Interviewer: What is the target, and where does the binder sit on it?

Designer: It is a STAS domain-containing protein from an unclassified Streptomyces, and the sequence may cover just one domain. The site is mostly helical, with nonpolar side chains alongside polar and charged ones.

Interviewer: The target sequence is: MTNHVLTVSTQDDASGARVLVVSGDLDYHSASLLSGAFEEQGFAPGTRYVLDLTELMYCDSTGITVMLSAYQRARAAGCALEIAGVNDDLSRVFRIMGLDQVFTLVPTVEEALGRPTS

The starting design, a 91-residue minibinder, is: MRRRRSRRRRRRRRRRAIREIKQIFEILEEFIERAEEVKELAERLGLGRLFREYLDVLQNLLNELYPKVKESGDEELIRIYYSHKEYVARQ

Structure prediction before any mutation:
């Protein structure tokens, strides 16, 4: 198993969206870095949030749980959370688990950020 | 005056905590409802670990719920929690 250090950074996009960029392995050991980033960022009503998973290398059940908790918090706060750039293997797992019915999955971060704001 | 303000703050905090618990229950219950379908798909597609990972998500949600439900002191929420815990344990 190759260990990739998880990094999470927050960016403000010109579209008005707030983007959390995730790189590396999201698992039991690293999940608190992502949950901590969501806690620090918070969810502002009416704001669009994009979780950019383009460089996510690995995700286990703990990582999925952190994303579900973020989804619940965003929904409760009245803001949108989109998940972008999930690779094909993880997308298949998400579809089998029914997570494509829960999350708003967008194929690429460019598509998530280029959507009309109206 | 101070007592009234303190009680109001505690009441708002408790209501928010209970709403949070119920929202996590909603997610958990949706996963439980889908569990048989996920099991069947995992078997058909030869993805032997997928159902165990699915159950791990359920267990993780239960672990997140436990301290919140216990602190709430709400007998109904506690009963619901243990009902779901028992379901997951039997899988």
């Amino acid at each position: 198993m190759t260990n990739h250090v998880l990094t999470v950074s927050t960016q403000d996009d010109a579209s008005g969206a707030r983007v959390l960029v995730v790189s590396g392995d999201l698992d039991y050991h690293s999940a608190s870095l992502l949950s901590g980033a969501f806690e620090e960022q918070g969810f502002a009503p009416g704001t669009r949030y994009v979780l950019d998973l383009t460089e996510l290398m690995y995700c286990d059940s703990t990582g999925i749980t952190v994303m579900l908790s973020a989804y619940q918090r965003a929904r409760a706060a009245g803001c949108a959370l989109e998940i972008a750039g999930v690779n094909d293997d993880l997308s298949r797992v998400f579809r089998i688990m029914g997570l494509d019915q829960v999350f708003t999955l967008v194929p690429t971060v460019e598509e998530a950020l280029g959507r009309p704001t109206s | 005056m101070r007592r009234r303000r303190s009680r109001r703050r505690r009441r708002r905090r408790r209501r928010r905590a209970i709403r949070e618990i119920k929202q996590i229950f909603e997610i958990l219950e949706e996963f439980i409802e889908r569990a048989e379908e996920v099991k069947e798909l995992a078997e058909r597609l030869g993805l032997g670990r997928l159902f165990r990972e699915y159950l791990d998500v359920l267990q993780n949600l239960l672990n997140e719920l436990y301290p919140k439900v216990k602190e709430s002191g709400d007998e109904e929420l506690i009963r619901i929690y243990y009902s779901h815990k028992e379901y997951v344990a039997r899988q």

How should I read the outcomes?

Designer: Every gain, loss or tie is a computed estimate rather than a measurement, as is every structure. Each design is made from the running best and compared with it, and all replacements are in the binder.

Interviewer: What happens with H84N, in helix 3?

Designer: It is predicted to weaken binding. Neither histidine nor asparagine keeps a steady contact with the target here, so the interface contacts do not explain the loss. The starting design remains the running best.

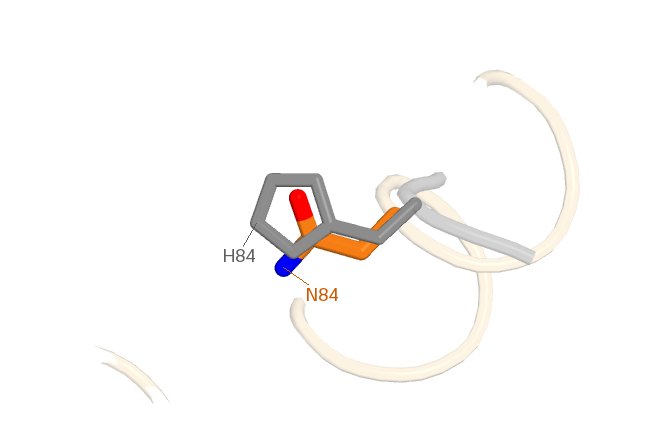
H84N is shown with no target residue near enough to draw; in close-ups, the old side chain is gray, the new one orange and target residues blue. Only one of the repeated predictions is pictured each time, with dashes for its possible hydrogen bonds; the description keeps to bonds found in a majority of the models.

Interviewer: And L45E, in helix 1?

Designer: The calculation favors it. Leucine only grazes the target's R92 and I96, whereas glutamate rests against both and forms a salt bridge with R92. Glutamate probably suits this spot because its carbon stem can lie against nonpolar surface while its negative tip meets the positive arginine. L45E is carried forward.

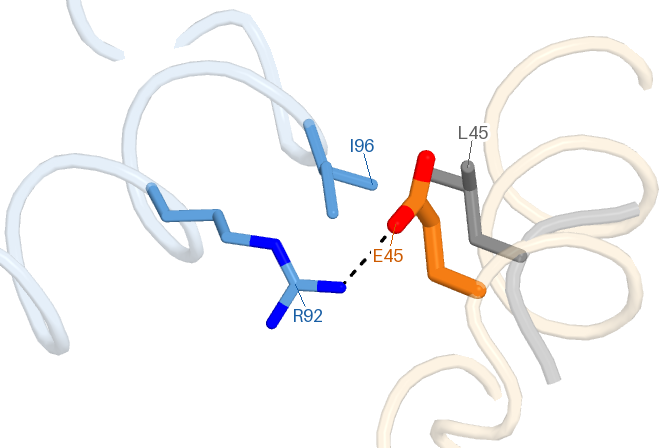
L45E is shown with target residues R92 and I96.

Interviewer: What about E20D and R34E in helix 1, with L47A in a loop?

Designer: That design comes out far behind in the prediction. Binder R34 hydrogen-bonds to the backbone of target R95 and I96 and lies against M97 and G98, while E34 holds no steady contact. An arginine can donate hydrogen bonds to backbone carbonyls, which a charged glutamate cannot. Binder D20 also loses a faint contact with target Q72, and A47 stays as peripheral as the leucine. R34E is a plausible cause, but it is not isolated. None of the three is kept.

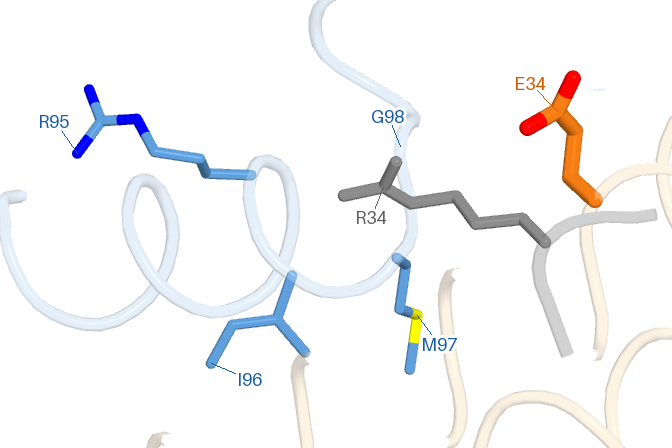
R34E is shown with target residues R95, I96, M97 and G98.

Interviewer: How do E26Q and I27Y in helix 1 fare with E53H in helix 2?

Designer: They are strongly disfavored by the calculation, which cannot place this binder reliably. In the running best, E26 forms a salt bridge with target R75, I27 nestles against target L68 and Y71, and E53 hydrogen-bonds to target S61. Removing two negative charges while enlarging a packed side chain could disturb all three places, but the new contacts are unknown. The running best stands.

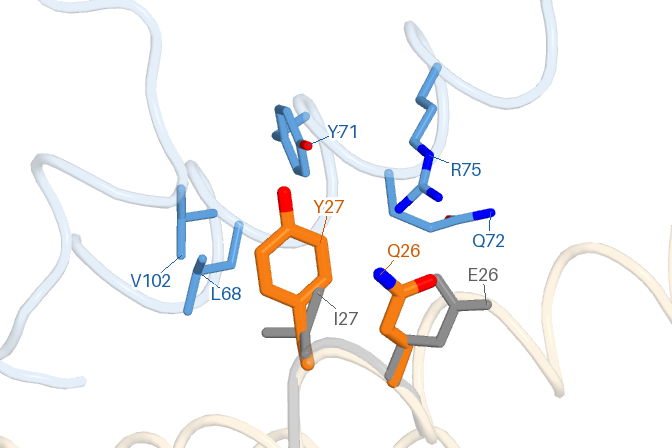
I27Y and E26Q are laid onto the earlier design's pose, with target residues L68, Y71, Q72, R75 and V102.

Interviewer: What does V38A do in helix 1?

Designer: It is predicted to destabilize the complex greatly. Valine fits against the target's I96 and M97, but alanine only just reaches I96. Binder R34 also loses its backbone hydrogen bonds to target R95 and I96 and its contact with M97. The valine therefore seems both to cover a nonpolar patch and to support the arginine a helical turn away. V38 stays.

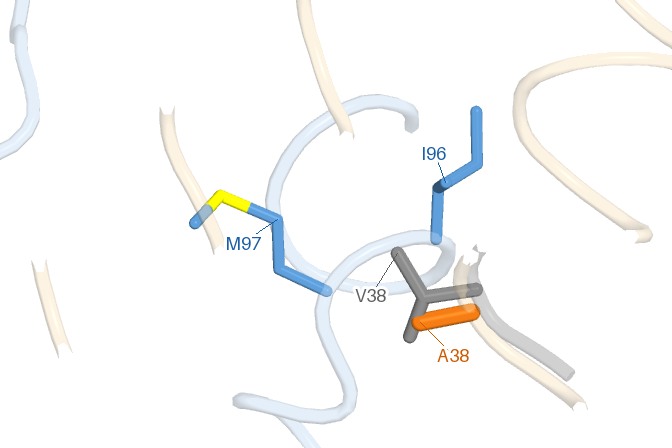
V38A is shown with target residues I96 and M97.

Interviewer: And E30D and V38L in helix 1, with L61I in helix 2?

Designer: Together they are predicted to impair binding severely, and no trustworthy arrangement of the complex emerges. Beforehand, binder E30 lightly brushes target V102, L61 brushes target T65 and L68, and V38 sits against target I96 and M97. Leucine may fit poorly in the valine's space, though the other replacements could contribute. Each preserves chemical class, which suggests that shape matters too. All three are dropped.

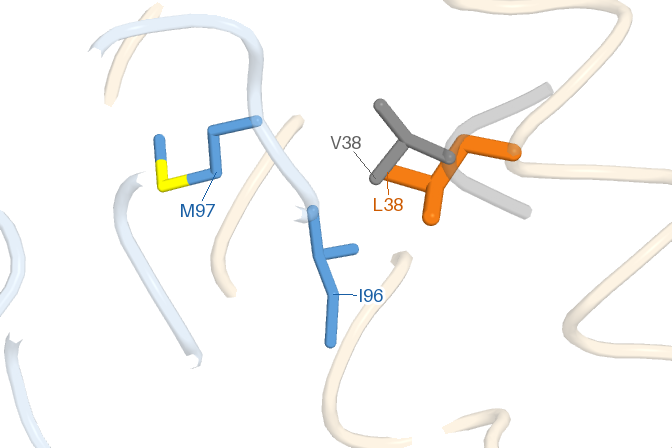
V38L is shown with target residues I96 and M97.

Interviewer: What comes of I24T, in helix 1?

Designer: It comes out ahead in the prediction. Isoleucine leans on the target's Q72, while threonine hardly reaches it. A more polar side chain may be more comfortable beside glutamine, but no new contact accounts for the gain. I24T joins L45E in the running best.

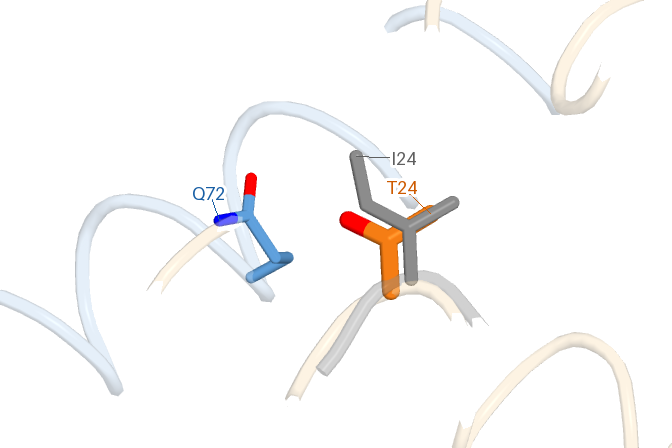
I24T is shown with target residue Q72.

Interviewer: How about Y54V, in helix 2?

Designer: The calculation disfavors it heavily. Both side chains contact the target's M97, but with valine the binder shifts position. Binder F31 comes away from target L68 and L99, and binder R34 from target G98. The bulk of the tyrosine may hold the binder so that helix 1 can make those contacts. Y54 is retained.

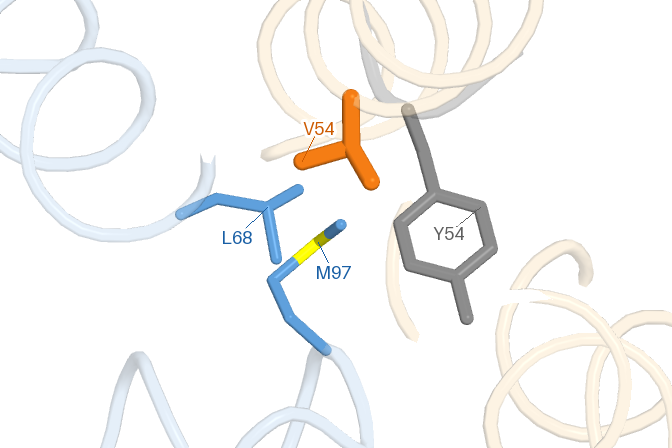
Y54V is shown with the old binder laid onto the new pose, beside target residues L68 and M97.

Interviewer: What happens with E20N, L47N and E53G together?

Designer: They are predicted to weaken binding sharply. Binder E20 lies against target Q72 and makes a backbone hydrogen bond to it, whereas N20 only skims Q72 and A76. Position 47 loses its light touch on target R92 and I96, and G53 lacks the glutamate's hydrogen bond to the backbone of target S61. Binder V38 and E45 lose contacts as well. Glycine might loosen helix 2, but the effects cannot be separated. The design is set aside.

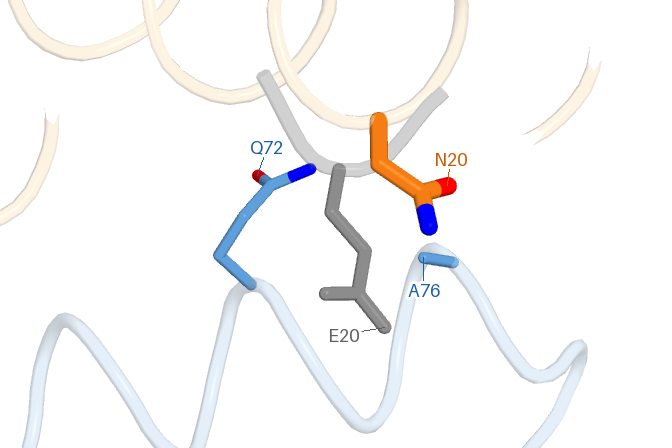
E20N is shown with target residues Q72 and A76.

Interviewer: And V57I, in helix 2?

Designer: Predicted binding is about the same. Isoleucine keeps the valine's contacts with target S61 and I64 and adds M97, while binder L50 now reaches target V93. There appears to be room for the extra carbon, with no clear reward for filling it. The running best keeps V57.

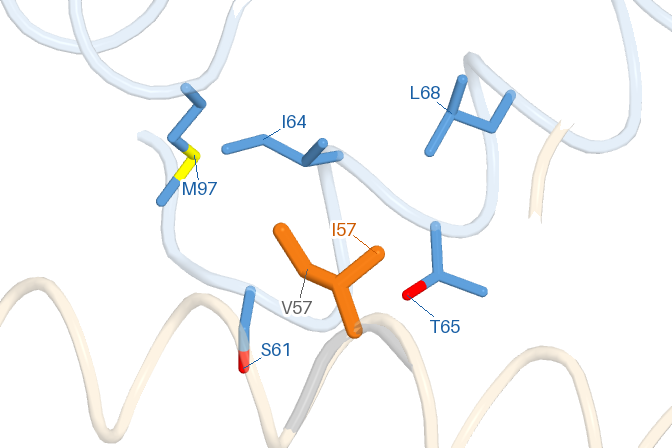
V57I is shown with target residues S61, I64, T65, L68 and M97.

Interviewer: What does E45A do?

Designer: It is predicted to impair binding. Alanine gives up the salt bridge and backbone hydrogen bond to the target's R92, leaving only glancing contact with R92 and I96. Since both leucine and alanine trail glutamate, the charge pairing is probably what helps here. E45 stays.

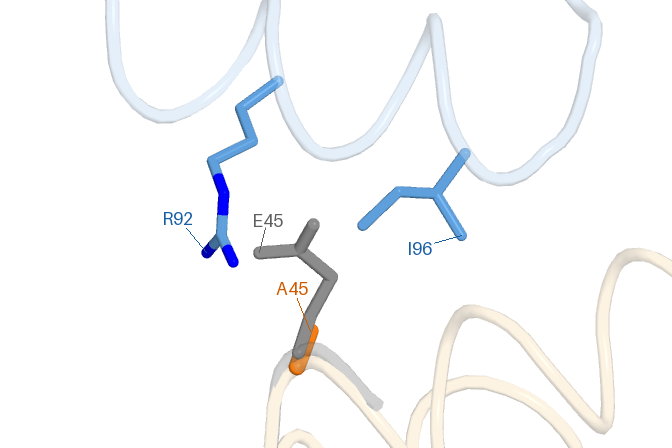
E45A is shown with target residues R92 and I96.

Interviewer: How does a design with R34W, E53V and Y54Q fare?

Designer: It falls far behind in the prediction, with no dependable placement on the target. In the running best, R34 lies along target M97 and G98, E53 hydrogen-bonds to the backbone of target S61, and Y54 meets target M97. The loss fits the earlier sensitivity of position 54, though a bulky tryptophan at 34 or a nonpolar valine at 53 could also matter. Nothing is carried forward.

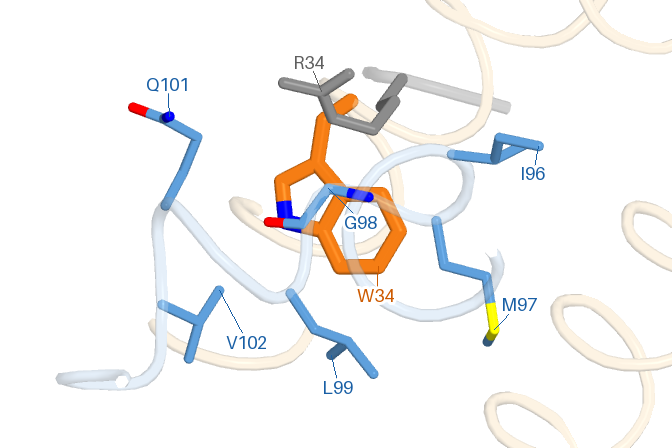
R34W is shown with target residues I96, M97, G98, L99, Q101 and V102.

Interviewer: What about T24Y, E30H and L41E, all in helix 1?

Designer: This combination is predicted to strengthen binding. Where threonine only brushes target Q72, Y24 rests against it and hydrogen-bonds to target S69. Binder E30 scarcely reaches target V102, but H30 sits against Q101 and V102 and hydrogen-bonds to the backbone of G98. Binder E41 keeps the leucine's contact with target I96, and binder F31 gains one with target V102. The two new rings plausibly help by pairing a broad surface with a hydrogen-bonding group, although no single replacement can take the credit. All three enter the running best.

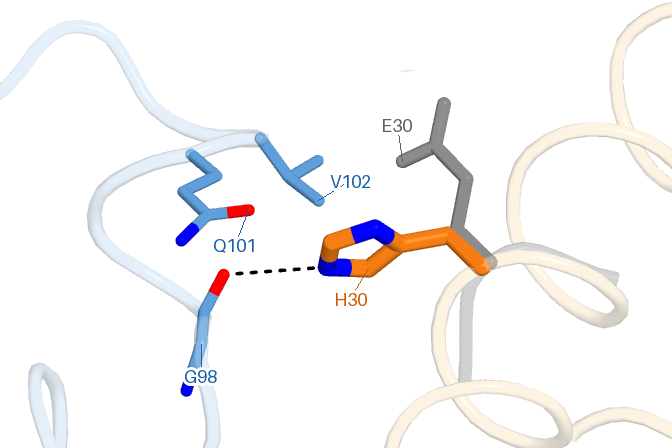
E30H is shown with target residues G98, Q101 and V102.

Interviewer: And E41Q?

Designer: The calculation finds essentially no difference. Glutamine lies against the target's I96 just as glutamate does, so the negative charge seems dispensable at this position. E41 remains.

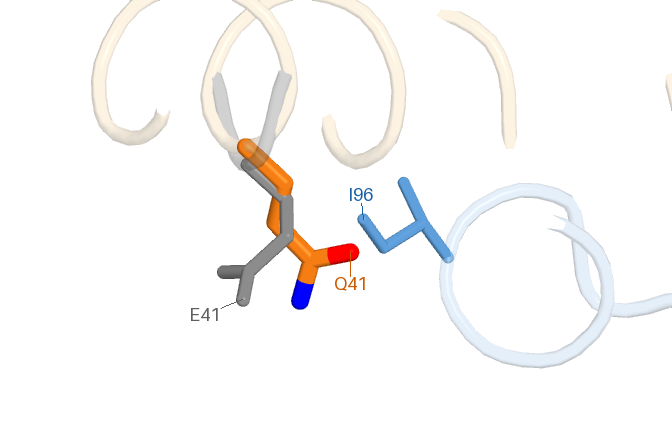
E41Q is shown with target residue I96.

Interviewer: What does V57I do in this running best?

Designer: It comes out roughly level in the prediction again. Isoleucine adds target M97 to the contacts with S61 and I64, and binder L50 gains target V93, while binder E53 loses its hydrogen bond to the backbone of target S61. The added packing brings no net advantage, and the replacement is not kept.

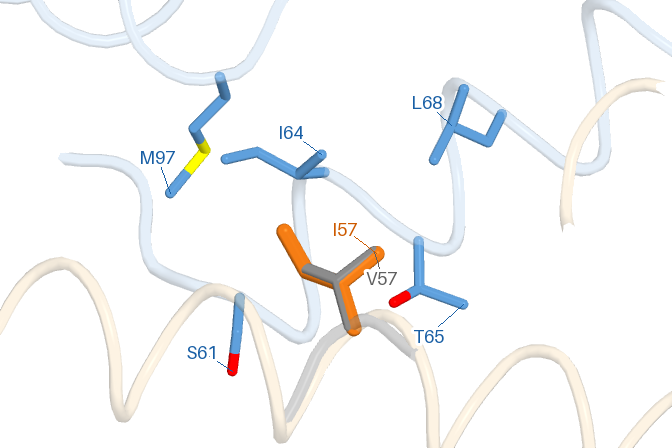
V57I is shown with target residues S61, I64, T65, L68 and M97.

Interviewer: How about E53M, D56E and V57I, all in helix 2?

Designer: The predicted stability of the complex is about unchanged. Binder M53 trades the hydrogen bond to the backbone of target S61 for packing against D60, S61 and M97. Binder E56 hydrogen-bonds to target S61, which the shorter aspartate only grazes. As before, I57 adds target M97 and L50 adds target V93. The new contacts may simply compensate for the lost bond. The running best holds.

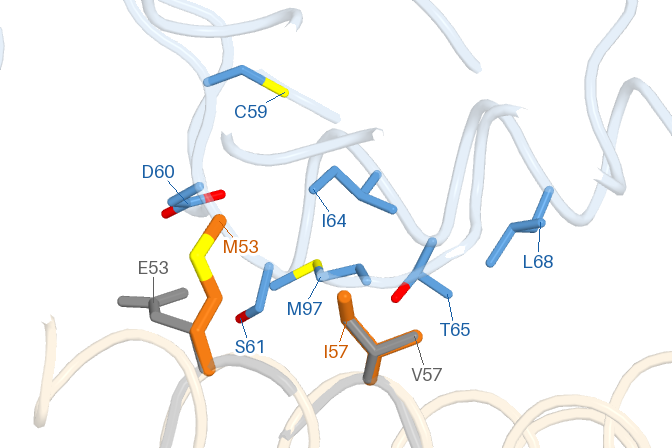
V57I and E53M are shown with target residues including D60, S61, I64 and M97.

Interviewer: Which design is best overall?

Designer: The one carrying I24Y, E30H, L41E and L45E relative to the start. It comes out far ahead of the starting design in the prediction, and its modelled interface is confident.

Its sequence is: MRRRRSRRRRRRRRRRAIREIKQYFEILEHFIERAEEVKEEAEREGLGRLFREYLDVLQNLLNELYPKVKESGDEELIRIYYSHKEYVARQ

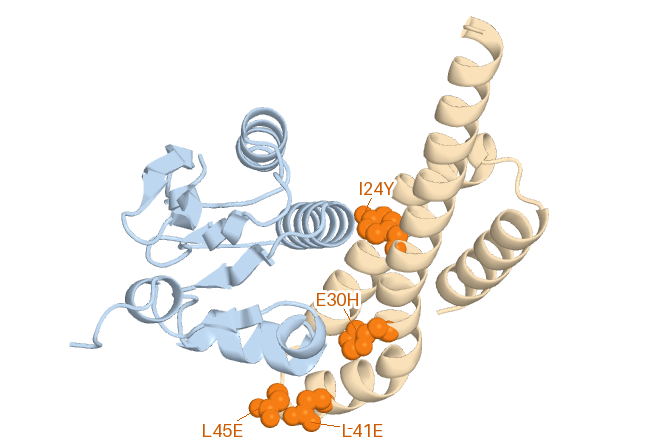
The whole final complex is shown with the target pale blue, the binder pale orange and side chains that differ from the start as orange spheres.

Interviewer: So what does this target want from a binder?

Designer: The predictions favor a well-fitted nonpolar center supplied by helices 1 and 2. Binder V38, L50 and Y54 cover the target's I96 and M97 patch, while F31 meets target L68, L99 and V102. Binder I27, V57 and L61 extend the packing to target Y71, I64 and L68. Single replacements support valine over alanine at 38 and bulky tyrosine over valine at 54.

Around that center, they favor matched polar partners, most clearly glutamate at binder position 45 facing target R92. The best design also pairs E26 with target R75, places R34 against the target backbone at I96, and has hydrogen-bonding rings at 24 and 30, though the evidence for these comes from combined replacements. Binder Q23, E53, N60 and E64 add hydrogen bonds to target Q72, S61, T65 and S69, respectively. Position 41 accepts glutamate or glutamine, and 57 valine or isoleucine.

The predictions argue against shrinking 38 or 54, removing the acid at 45, or placing asparagine at 84. They also disfavor the combinations that replace R34, enlarge 27 or 38, or put glycine at 53. Extra packing around 57 earns no clear predicted benefit, so the favored approach is to preserve the fit of the center and complement the polar groups around it.